The target is an iron-sulfur cluster biosynthesis family protein from Periweissella cryptocerci, or possibly one domain of it.

Target sequence: MQLKIDEGVQQEIARYTDENSRILFLYEDGVSPYSHVGEIAMMISMVIIIIDKDQPYLEWFDDTIDTTMGAWPVKGYSKAYLDQDMELYIKPFGDIALKSESSVIDDTVVIRDERVAKKVLSK

Starting nanobody, numbered sequentially along its chain: EVKLVESGGGLVQPGGSLRLSCAASGSTFIAAIMGWYRQTPGKQRDLVADIQSNGNSAYGDSVKGRFTISRDNTKNTVYLQMNSLKPEDTAVYYCYGIFRGSGAYWGQGTQVTVSS

Folding the sequences together gives this model.
């Protein structure tokens, strides 16, 4: 299972990351420490999660996918909603989307910054 | 049926060094991520370091510059070189690995004690 990350998407992710960052690829179904409670019942989407490298993830994100930016932890069961060859790309108006060879899987993939150090400093 | 076998723990004086090893068996594929967490009594496990198969590595803030993680993909083995050890590094060190399509696995832990 492979995820190509277009150069424009890589640049957007880099705005939220540093040497102390880890990238997770979340199927947002309300099941993880980085899920938003209000989203549990309402929406299913793919989310690029940025955490500090020492934040916990292994209890929920127990598998990986190979990407252009290295291996990204995922929830193993979420692979059922993904294809073998995928691409994250920038749409004409700047939204990030996820596609396979045959279809668009999610036409609005968001970046969510869940870093504890960043949140504390930003307030 | 992946098994992680740890070695290299023990007692060492402050300022000393230890080298931990963790070998994975029961998989024909290399781990996507291997690494180490540590736990002191009454606390949650903290990241020490991990490393991806491509060499990308991460360190906990308290060990940066003192510890070095490395891996041998041909042996499915991860190493942790611990230098300039301090009493606060005293903990049980748990190896872990994430194997694509198989899940995450933990070792049994190895005690590291830094005492004068």
């Amino acid at each position: 299972m492979q995820l190509k990350i277009d150069e424009g998407v890589q640049q957007e992710i880099a705005r939220y990351t540093d040497e102390n960052s880890r990238i997770l690829f979340l199927y947002e179904d309300g099941v993880s420490p980085y899920s938003h409670v209000g989203e549990i019942a309402m929406m299913i989407s793919m989310v690029i999660i940025i955490i500090d490298k020492d934040q916990p993830y292994l209890e929920w994100f127990d598998d990986t996918i190979d990407t252009t930016m290295g291996a990204w932890p995922v929830k193993g069961y979420s692979k059922a909603y993904l294809d073998q060859d995928m691409e994250l790309y920038i749409k004409p108006f700047g939204d990030i989307a996820l596609k396979s060879e045959s279809s668009v899987i999610d036409d609005t993939v968001v970046i969510r910054d869940e870093r504890v150090a960043k949140k504390v400093l930003s307030k | 049926e992946v098994k992680l076998v740890e070695s290299g723990g023990g007692l060492v004086q402050p300022g000393g060094s230890l080298r931990l090893s963790c070998a994975a068996s029961g998989s024909t594929f290399i781990a996507a991520i291997m690494g180490w967490y540590r736990q002191t009594p009454g606390k949650q496990r903290d990241l020490v370091a991990d490393i991806q198969s491509n060499g990308n590595s991460a360190y906990g803030d308290s060990v940066k510059g003192r510890f070095t993680i490395s891996r041998d993909n041909t042996k499915n083995t991860v190493y942790l070189q611990m230098n300039s050890l301090k009493p606060e590094d005293t903990a049980v060190y748990y190896c872990y690995g994430i194997f694509r399509g198989s899940g995450a696995y933990w070792g049994q832990g190895t005690q590291v004690t830094v005492s004068s």

All structures and binding outcomes here are computed predictions, and none comes from an assay.

## Round 1: Asp50Gly and Ser57Asn

With Asp50Gly and Ser57Asn in CDR2, the predicted association deteriorates. In the parent sequence, Asp50 forms a salt bridge with target Arg22, and the backbone of Ser57 hydrogen-bonds to target Lys53. The variant has no reliable binding pose. Glycine cannot pair with arginine, so the missing salt bridge is a plausible cause, although the two substitutions are not tested separately.

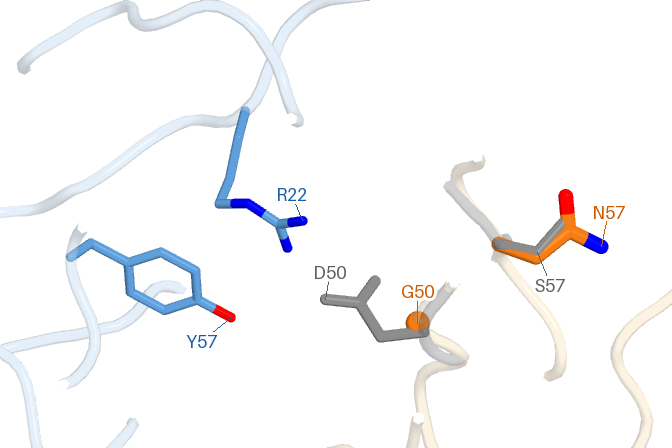
Asp50Gly and Ser57Asn, overlaid on the parent's pose, with target Arg22 and Tyr57; in close-ups, old side chains are gray, new ones orange and target residues blue. Here and below, any dashes link polar atoms that lie close in one sampled model; the text follows the consensus of the predictions, so the two can differ.

## Round 2: Arg100Trp and Gly103Ser

The variant carrying Arg100Trp and Gly103Ser in CDR3 is a weaker predicted binder than its parent. Arg100 forms a salt bridge with target Asp66, while Gly103 only grazes target Asp62. The variant cannot be placed with confidence. Tryptophan may be too bulky beside this acidic strand, or position 103 may lack room for a side chain.

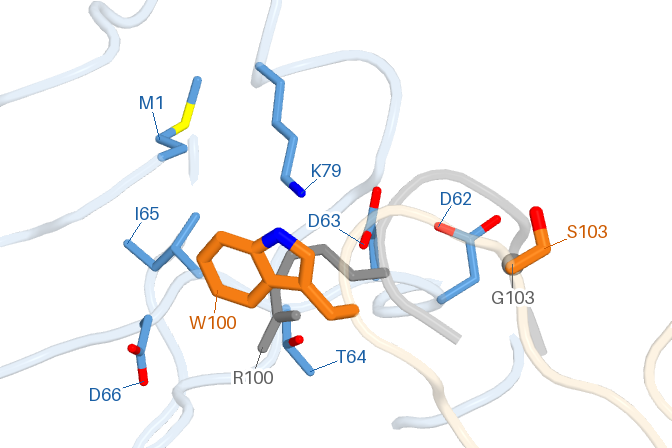
Arg100Trp and Gly103Ser with target Asp62 through Asp66, Met1 and Lys79.

## Round 3: Gly101Leu and Gly103Phe

For Gly101Leu with Gly103Phe, the computed verdict is a loss. The backbone of Gly101 hydrogen-bonds to target Asp63, next to the Asp62 that Gly103 brushes. No dependable pose emerges once both are replaced. Two large hydrophobic groups probably make poor neighbors for these carboxylates, and they may also reshape CDR3.

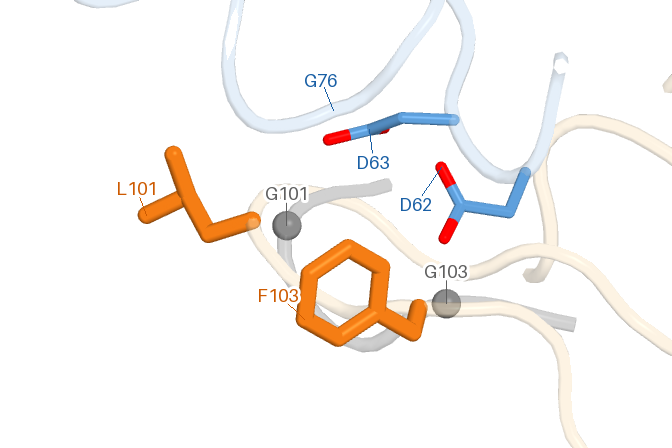
Gly101Leu and Gly103Phe with target Asp62, Asp63 and Gly76.

## Round 4: Ala32Ser

If the binder acquires Ala32Ser, the complex is expected to be more stable. Ala32, in CDR1, rests against target Thr64. Serine keeps that packing and adds a hydrogen bond to the same residue. The hydroxyl seems to supply a polar partner at little cost in space, and Ser32 enters the parent sequence.

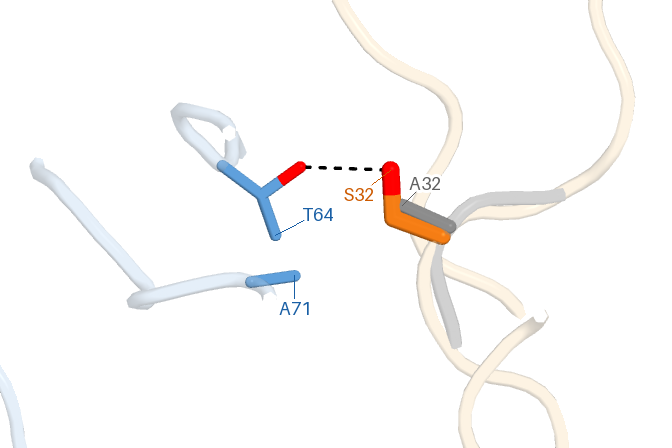
Ala32Ser with target Thr64 and Ala71.

## Round 5: Ser32Arg

Following Ser32Arg, the binder is predicted to hold the target far less tightly. Serine's close fit and hydrogen bond at target Thr64 give way to an uncertain pose. Although the target is acidic nearby, arginine is probably too long for a site that accommodates alanine and serine.

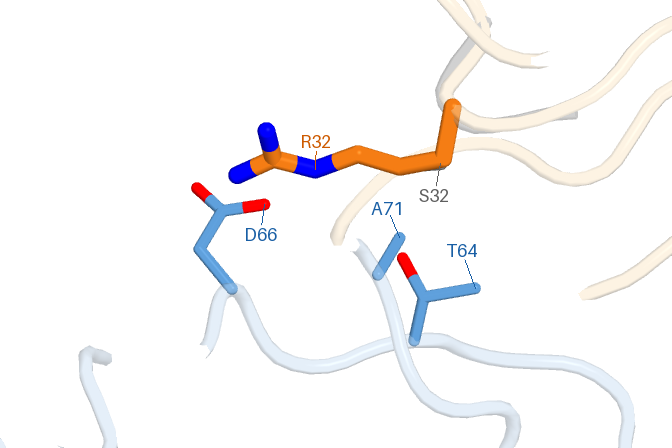
Ser32Arg, overlaid on the parent's pose, with target Thr64, Asp66 and Ala71.

## Round 6: Ser32Ala, Asn56Arg and Gly103Arg

With Ser32Ala, Asn56Arg and Gly103Arg, the modelled association deteriorates sharply. Alanine removes the hydroxyl that bonds to target Thr64. The arginines replace Asn56, which has no persistent target contact, and Gly103, at the fringe of target Asp62. The pose becomes unreliable. Since the starting design binds in a defined pose with Ala32, suspicion falls on one or both arginines.

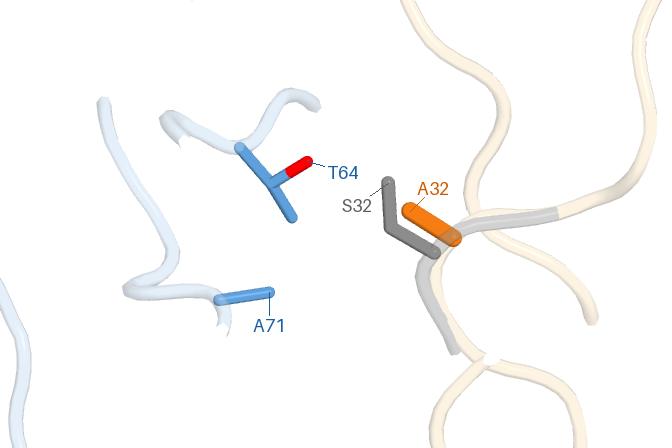
Ser32Ala with target Thr64 and Ala71.

## Round 7: Ser32Asn, Phe99Met and Gly101Ser

Ser32Asn, Phe99Met and Gly101Ser together make a much weaker predicted binder. In the parent, Ser32 bonds to target Thr64, Phe99 skims target Asp63, and the Gly101 backbone bonds to that same aspartate. The variant yields no trustworthy pose. Asparagine may crowd position 32, but the blame cannot be divided among the three.

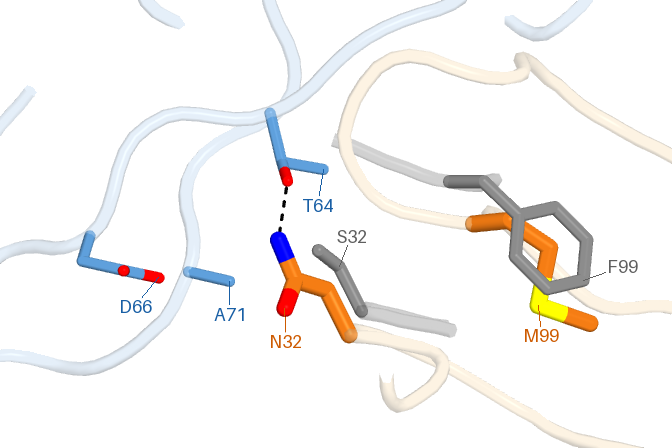
Ser32Asn and Phe99Met with target Thr64, Asp66 and Ala71.

## Round 8: Ser57Arg

The computed verdict on Ser57Arg is neutral. Both residues hydrogen-bond to target Lys53 through the backbone, and arginine adds no contact. A main-chain interaction can survive a large change of side chain, which likely explains the tolerance. The parent keeps Ser57.

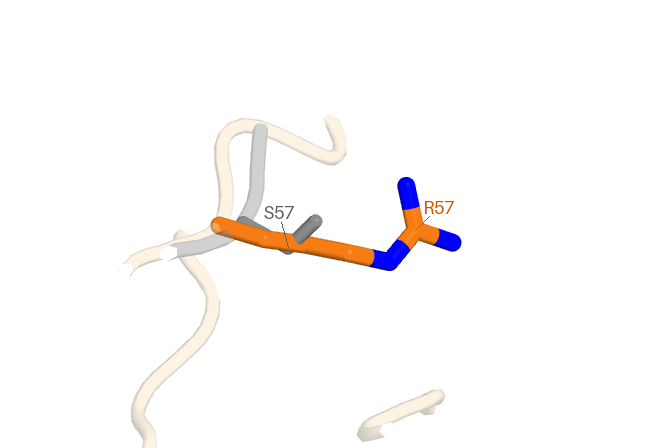
Ser57Arg, with no target residue near enough to be drawn.

## Round 9: Ala58Leu

Assuming the binder acquires Ala58Leu, the predicted complex is far more stable. This CDR2 alanine lies against target Lys53, whereas leucine packs against target Arg22. Target Lys53 also changes partners: it gives up the backbone of binder Ser57 for that of Tyr59, and gains a salt bridge with framework Asp61.

Arginine has a hydrocarbon stem and a flat face, both of which can support a nonpolar neighbor. The benefit probably combines this packing with the rearranged bonds to Lys53. The substitution is carried forward.

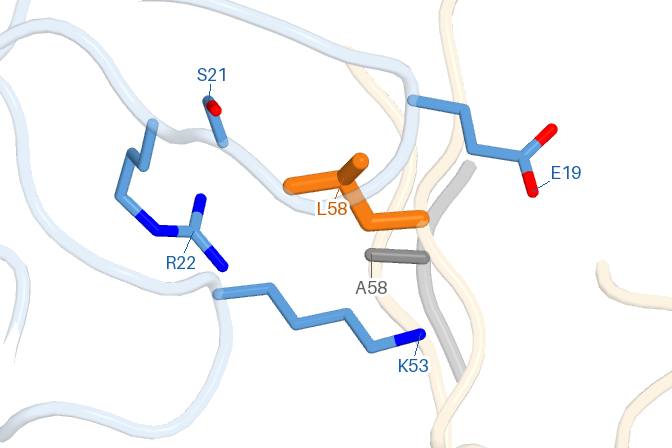
Ala58Leu with target Glu19, Ser21, Arg22 and Lys53.

## Round 10: Phe99Tyr

Following Phe99Tyr, the binder is expected to bind about as tightly as its parent. Either ring makes only glancing contact with target Asp63, and the added hydroxyl finds no partner on the target. Phe99 stays.

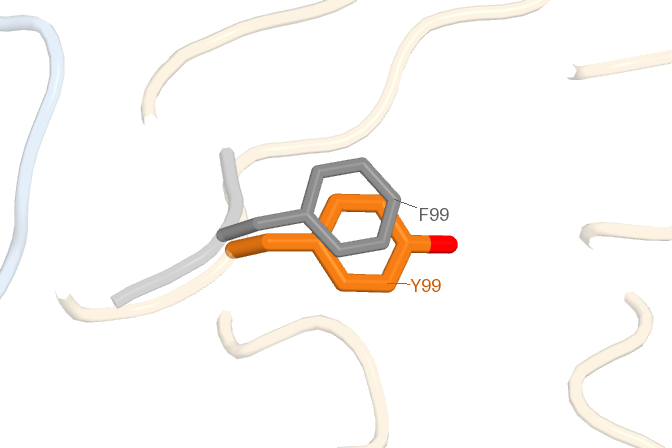
Phe99Tyr, with no target residue within drawing range.

## Round 11: Leu58Gln

With Leu58Gln in the binder, the predicted association weakens. Leucine's packing on target Arg22 is exchanged for hydrogen bonds to Arg22 and to the backbone of target Ser21. A polar group must shed water to form such bonds, so they may repay less than the nonpolar packing they replace.

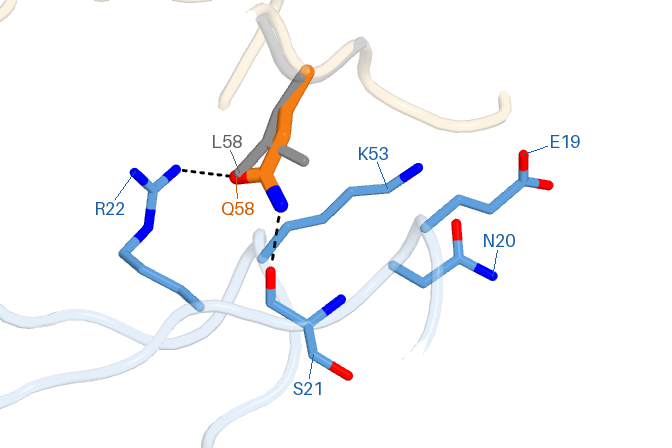
Leu58Gln with target Glu19, Asn20, Ser21, Arg22 and Lys53.

## Round 12: Ile33Glu

The Ile33Glu variant is modelled as a much weaker binder than its parent. Ile33, in CDR1, packs against target Thr64, and with glutamate no convincing pose remains. The likely cost is a charge placed where a branched hydrocarbon fits, on a target surface already rich in aspartates.

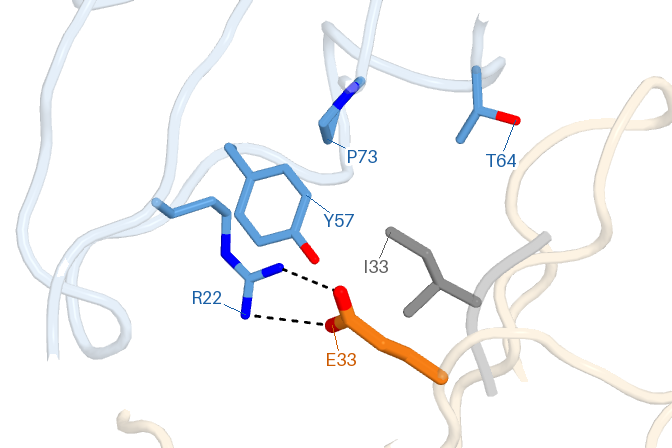
Ile33Glu with target Arg22, Tyr57, Thr64 and Pro73.

## Round 13: Gly101Ile

For Gly101Ile, the prediction is a loss. The backbone hydrogen bond to target Asp63 disappears, leaving only a marginal contact. Isoleucine branches close to the main chain and may prevent the loop from adopting the shape that this bond requires, while offering no polar interaction in return.

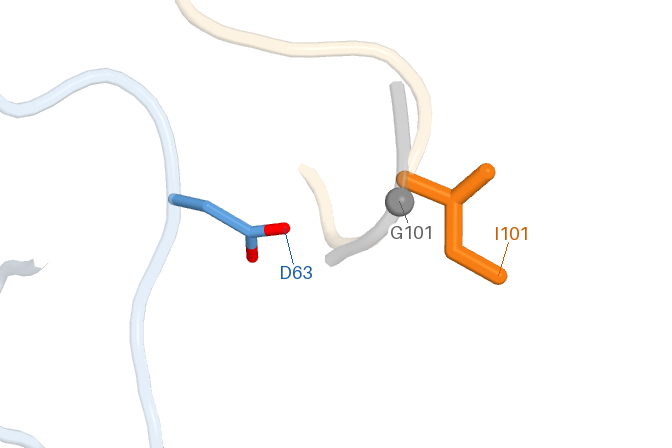
Gly101Ile with target Asp63.

## Round 14: Gln52Ile

If the binder acquires Gln52Ile, the complex is expected to be much less stable. Gln52, in CDR2, packs on target Ala71 and hydrogen-bonds to its backbone. Isoleucine cannot make that bond and instead leans on target Gly70. A main-chain hydrogen bond that the parent makes between binder Ala104 and target Asp62 is also lost. The amide thus appears to help position the binder as a whole.

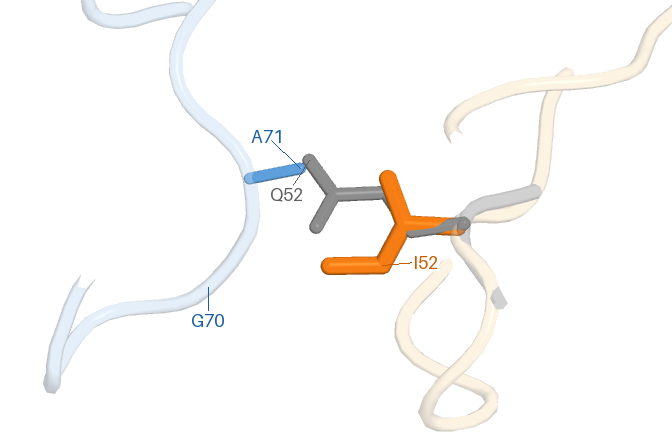
Gln52Ile with target Gly70 and Ala71.

## Round 15: Ile98Pro

Following Ile98Pro, predicted binding is less tight. Ile98, in CDR3, packs against target Leu58, Asp63 and Thr64, whereas proline keeps no lasting contact. Binder Ala104 loses both its packing and its main-chain bond with target Asp62, and binder Asp61 comes near the like charge of target Asp54. Proline's shorter reach and constrained backbone probably unsettle the loop.

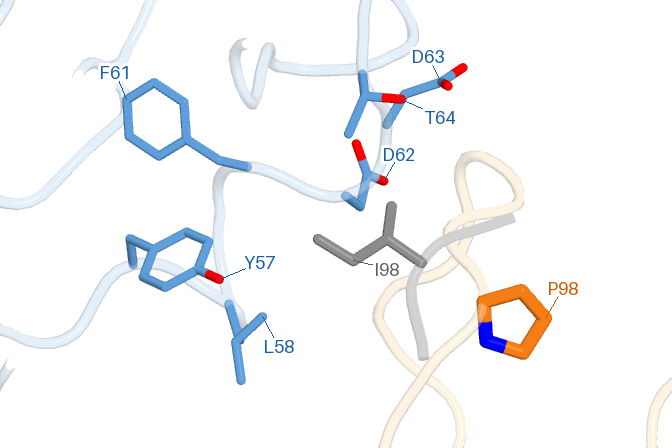
Ile98Pro with target Tyr57, Leu58 and Phe61 through Thr64.

## Round 16: Gly103Val

With Gly103Val, the computed association deteriorates markedly. Valine, like glycine, scarcely meets target Asp62, but neighboring binder Ala104 loses its packing and main-chain bond with that residue. Glycine can adopt backbone angles that valine cannot, so it may matter here through loop shape. This would also fit the predicted losses in rounds 2, 3 and 6, which all replace it.

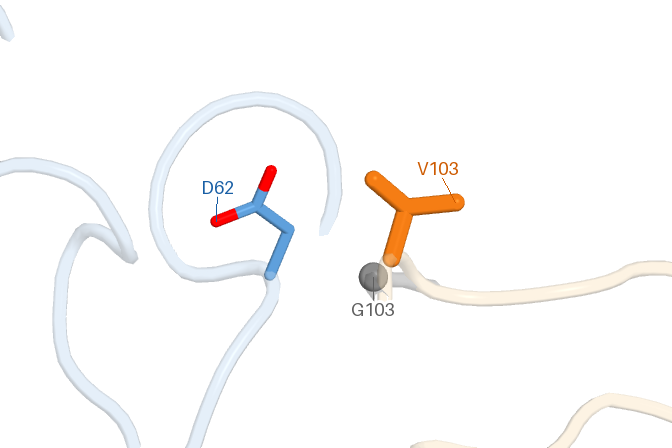
Gly103Val with target Asp62.

## Round 17: Gln52Asn and Arg100Ser

The variant with Gln52Asn and Arg100Ser is a stronger predicted binder. Asn52 preserves the packing and backbone bond at target Ala71 while also touching target Gly70. Ser100 gives up the salt bridge to target Asp66 and hydrogen-bonds to the backbone of target Thr64 and to Lys79, on a target helix.

Elsewhere, binder Asn54 gains packing on target Gly70, and binder Leu58 on target Asn20. Against this, binder Ile33 leaves target Thr64, binder Tyr59 loses its bond to target Lys53, and binder Asp61 approaches target Asp54. The shorter polar side chains may allow a closer fit, although neither can be credited alone. Both join the parent sequence.

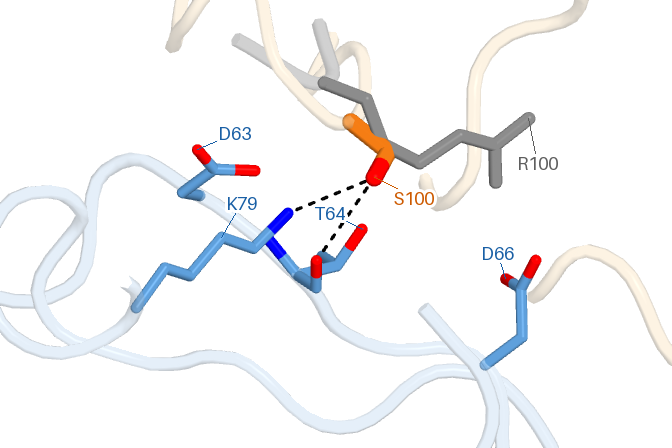
Arg100Ser with target Asp63, Thr64, Asp66 and Lys79.

## Round 18: Leu58Thr and Ile98Arg

The computed verdict on binder substitutions Leu58Thr and Ile98Arg is a large loss. Binder Leu58 packs on target Asn20, Arg22 and Lys53, while Ile98 packs on the target's own Leu58, Asp63 and Thr64. The variant has no well-defined pose. Two hydrophobic supports become polar or charged at once, and rounds 11 and 15 suggest that either change could be costly.

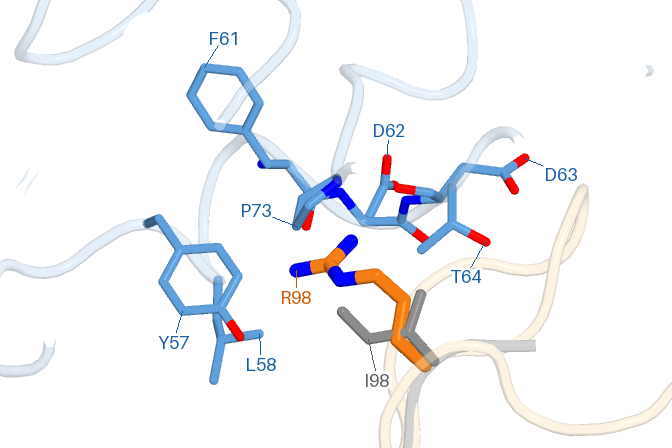
Ile98Arg, overlaid on the parent's pose, with target Tyr57, Leu58, Phe61 through Thr64, and Pro73.

## Round 19: Ile30Ser, Gly101Asp and Ala104Val

Assuming the binder acquires Ile30Ser, Gly101Asp and Ala104Val, the modelled complex is more stable. Asp101 retains the backbone bond to target Asp63 and adds a salt bridge with target Lys79, which may offset the nearby negative charge of Asp63. Val104 no longer shows alanine's main-chain bond to target Asp62, but packs on both that residue and target Leu58. Ser30 lightly touches target Asp66, where isoleucine had no stable contact.

Binder Ser32 loses its contacts with target Thr64, while Ala31 gains a backbone bond to Thr64 and packing on Asp66. Binder Leu58 also reaches target Ser21. The individual contributions are unresolved, and all three substitutions are kept.

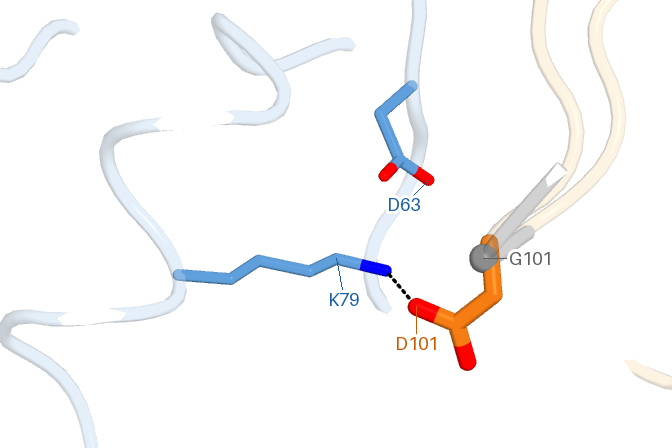
Gly101Asp with target Asp63 and Lys79.

## What the target wants from a binder

The best design carries Ile30Ser, Ala32Ser, Gln52Asn, Ala58Leu, Arg100Ser, Gly101Asp and Ala104Val. It is predicted to bind far better than the starting nanobody, through a confidently modelled interface.

Final sequence: EVKLVESGGGLVQPGGSLRLSCAASGSTFSASIMGWYRQTPGKQRDLVADINSNGNSLYGDSVKGRFTISRDNTKNTVYLQMNSLKPEDTAVYYCYGIFSDSGVYWGQGTQVTVSS

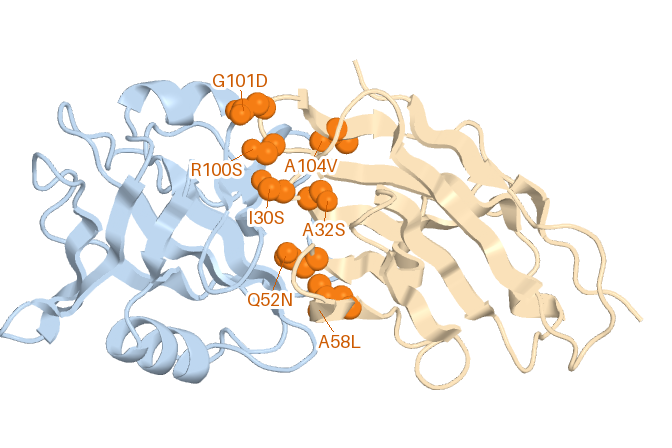
The final complex, with the target pale blue, the binder pale orange and side chains that differ from the start as orange spheres.

The predictions favor hydrophobic packing at two sites. Target Leu58 is surrounded by binder Ile98 and Val104, together with Tyr37, Tyr96 and Trp106. Target Arg22 and its neighbors suit a leucine at binder position 58, the largest predicted gain from a single substitution. Binder position 33, which finally rests on target Pro73, also favors isoleucine over glutamate.

Around these sites, the predictions favor compact polar groups. An amide at binder position 52 bonds to the backbone of target Ala71, and Ser100 and Asp101 engage target Lys79. The backbones of binder residues 31, 100 and 101 bond to target Thr64 or Asp63. Binder Asp50, Asp61 and Lys64 form salt bridges with target Arg22, Lys53 and Glu19, respectively.

Position 32 is best kept small and position 103 left as glycine, while positions 57 and 99 tolerate the single substitutions tested. The predictions discourage bulky hydrocarbons at 101, loss of the amide at 52, proline at 98, and trading nonpolar packing for polar groups. They give no support for adding arginines simply because the target is acidic.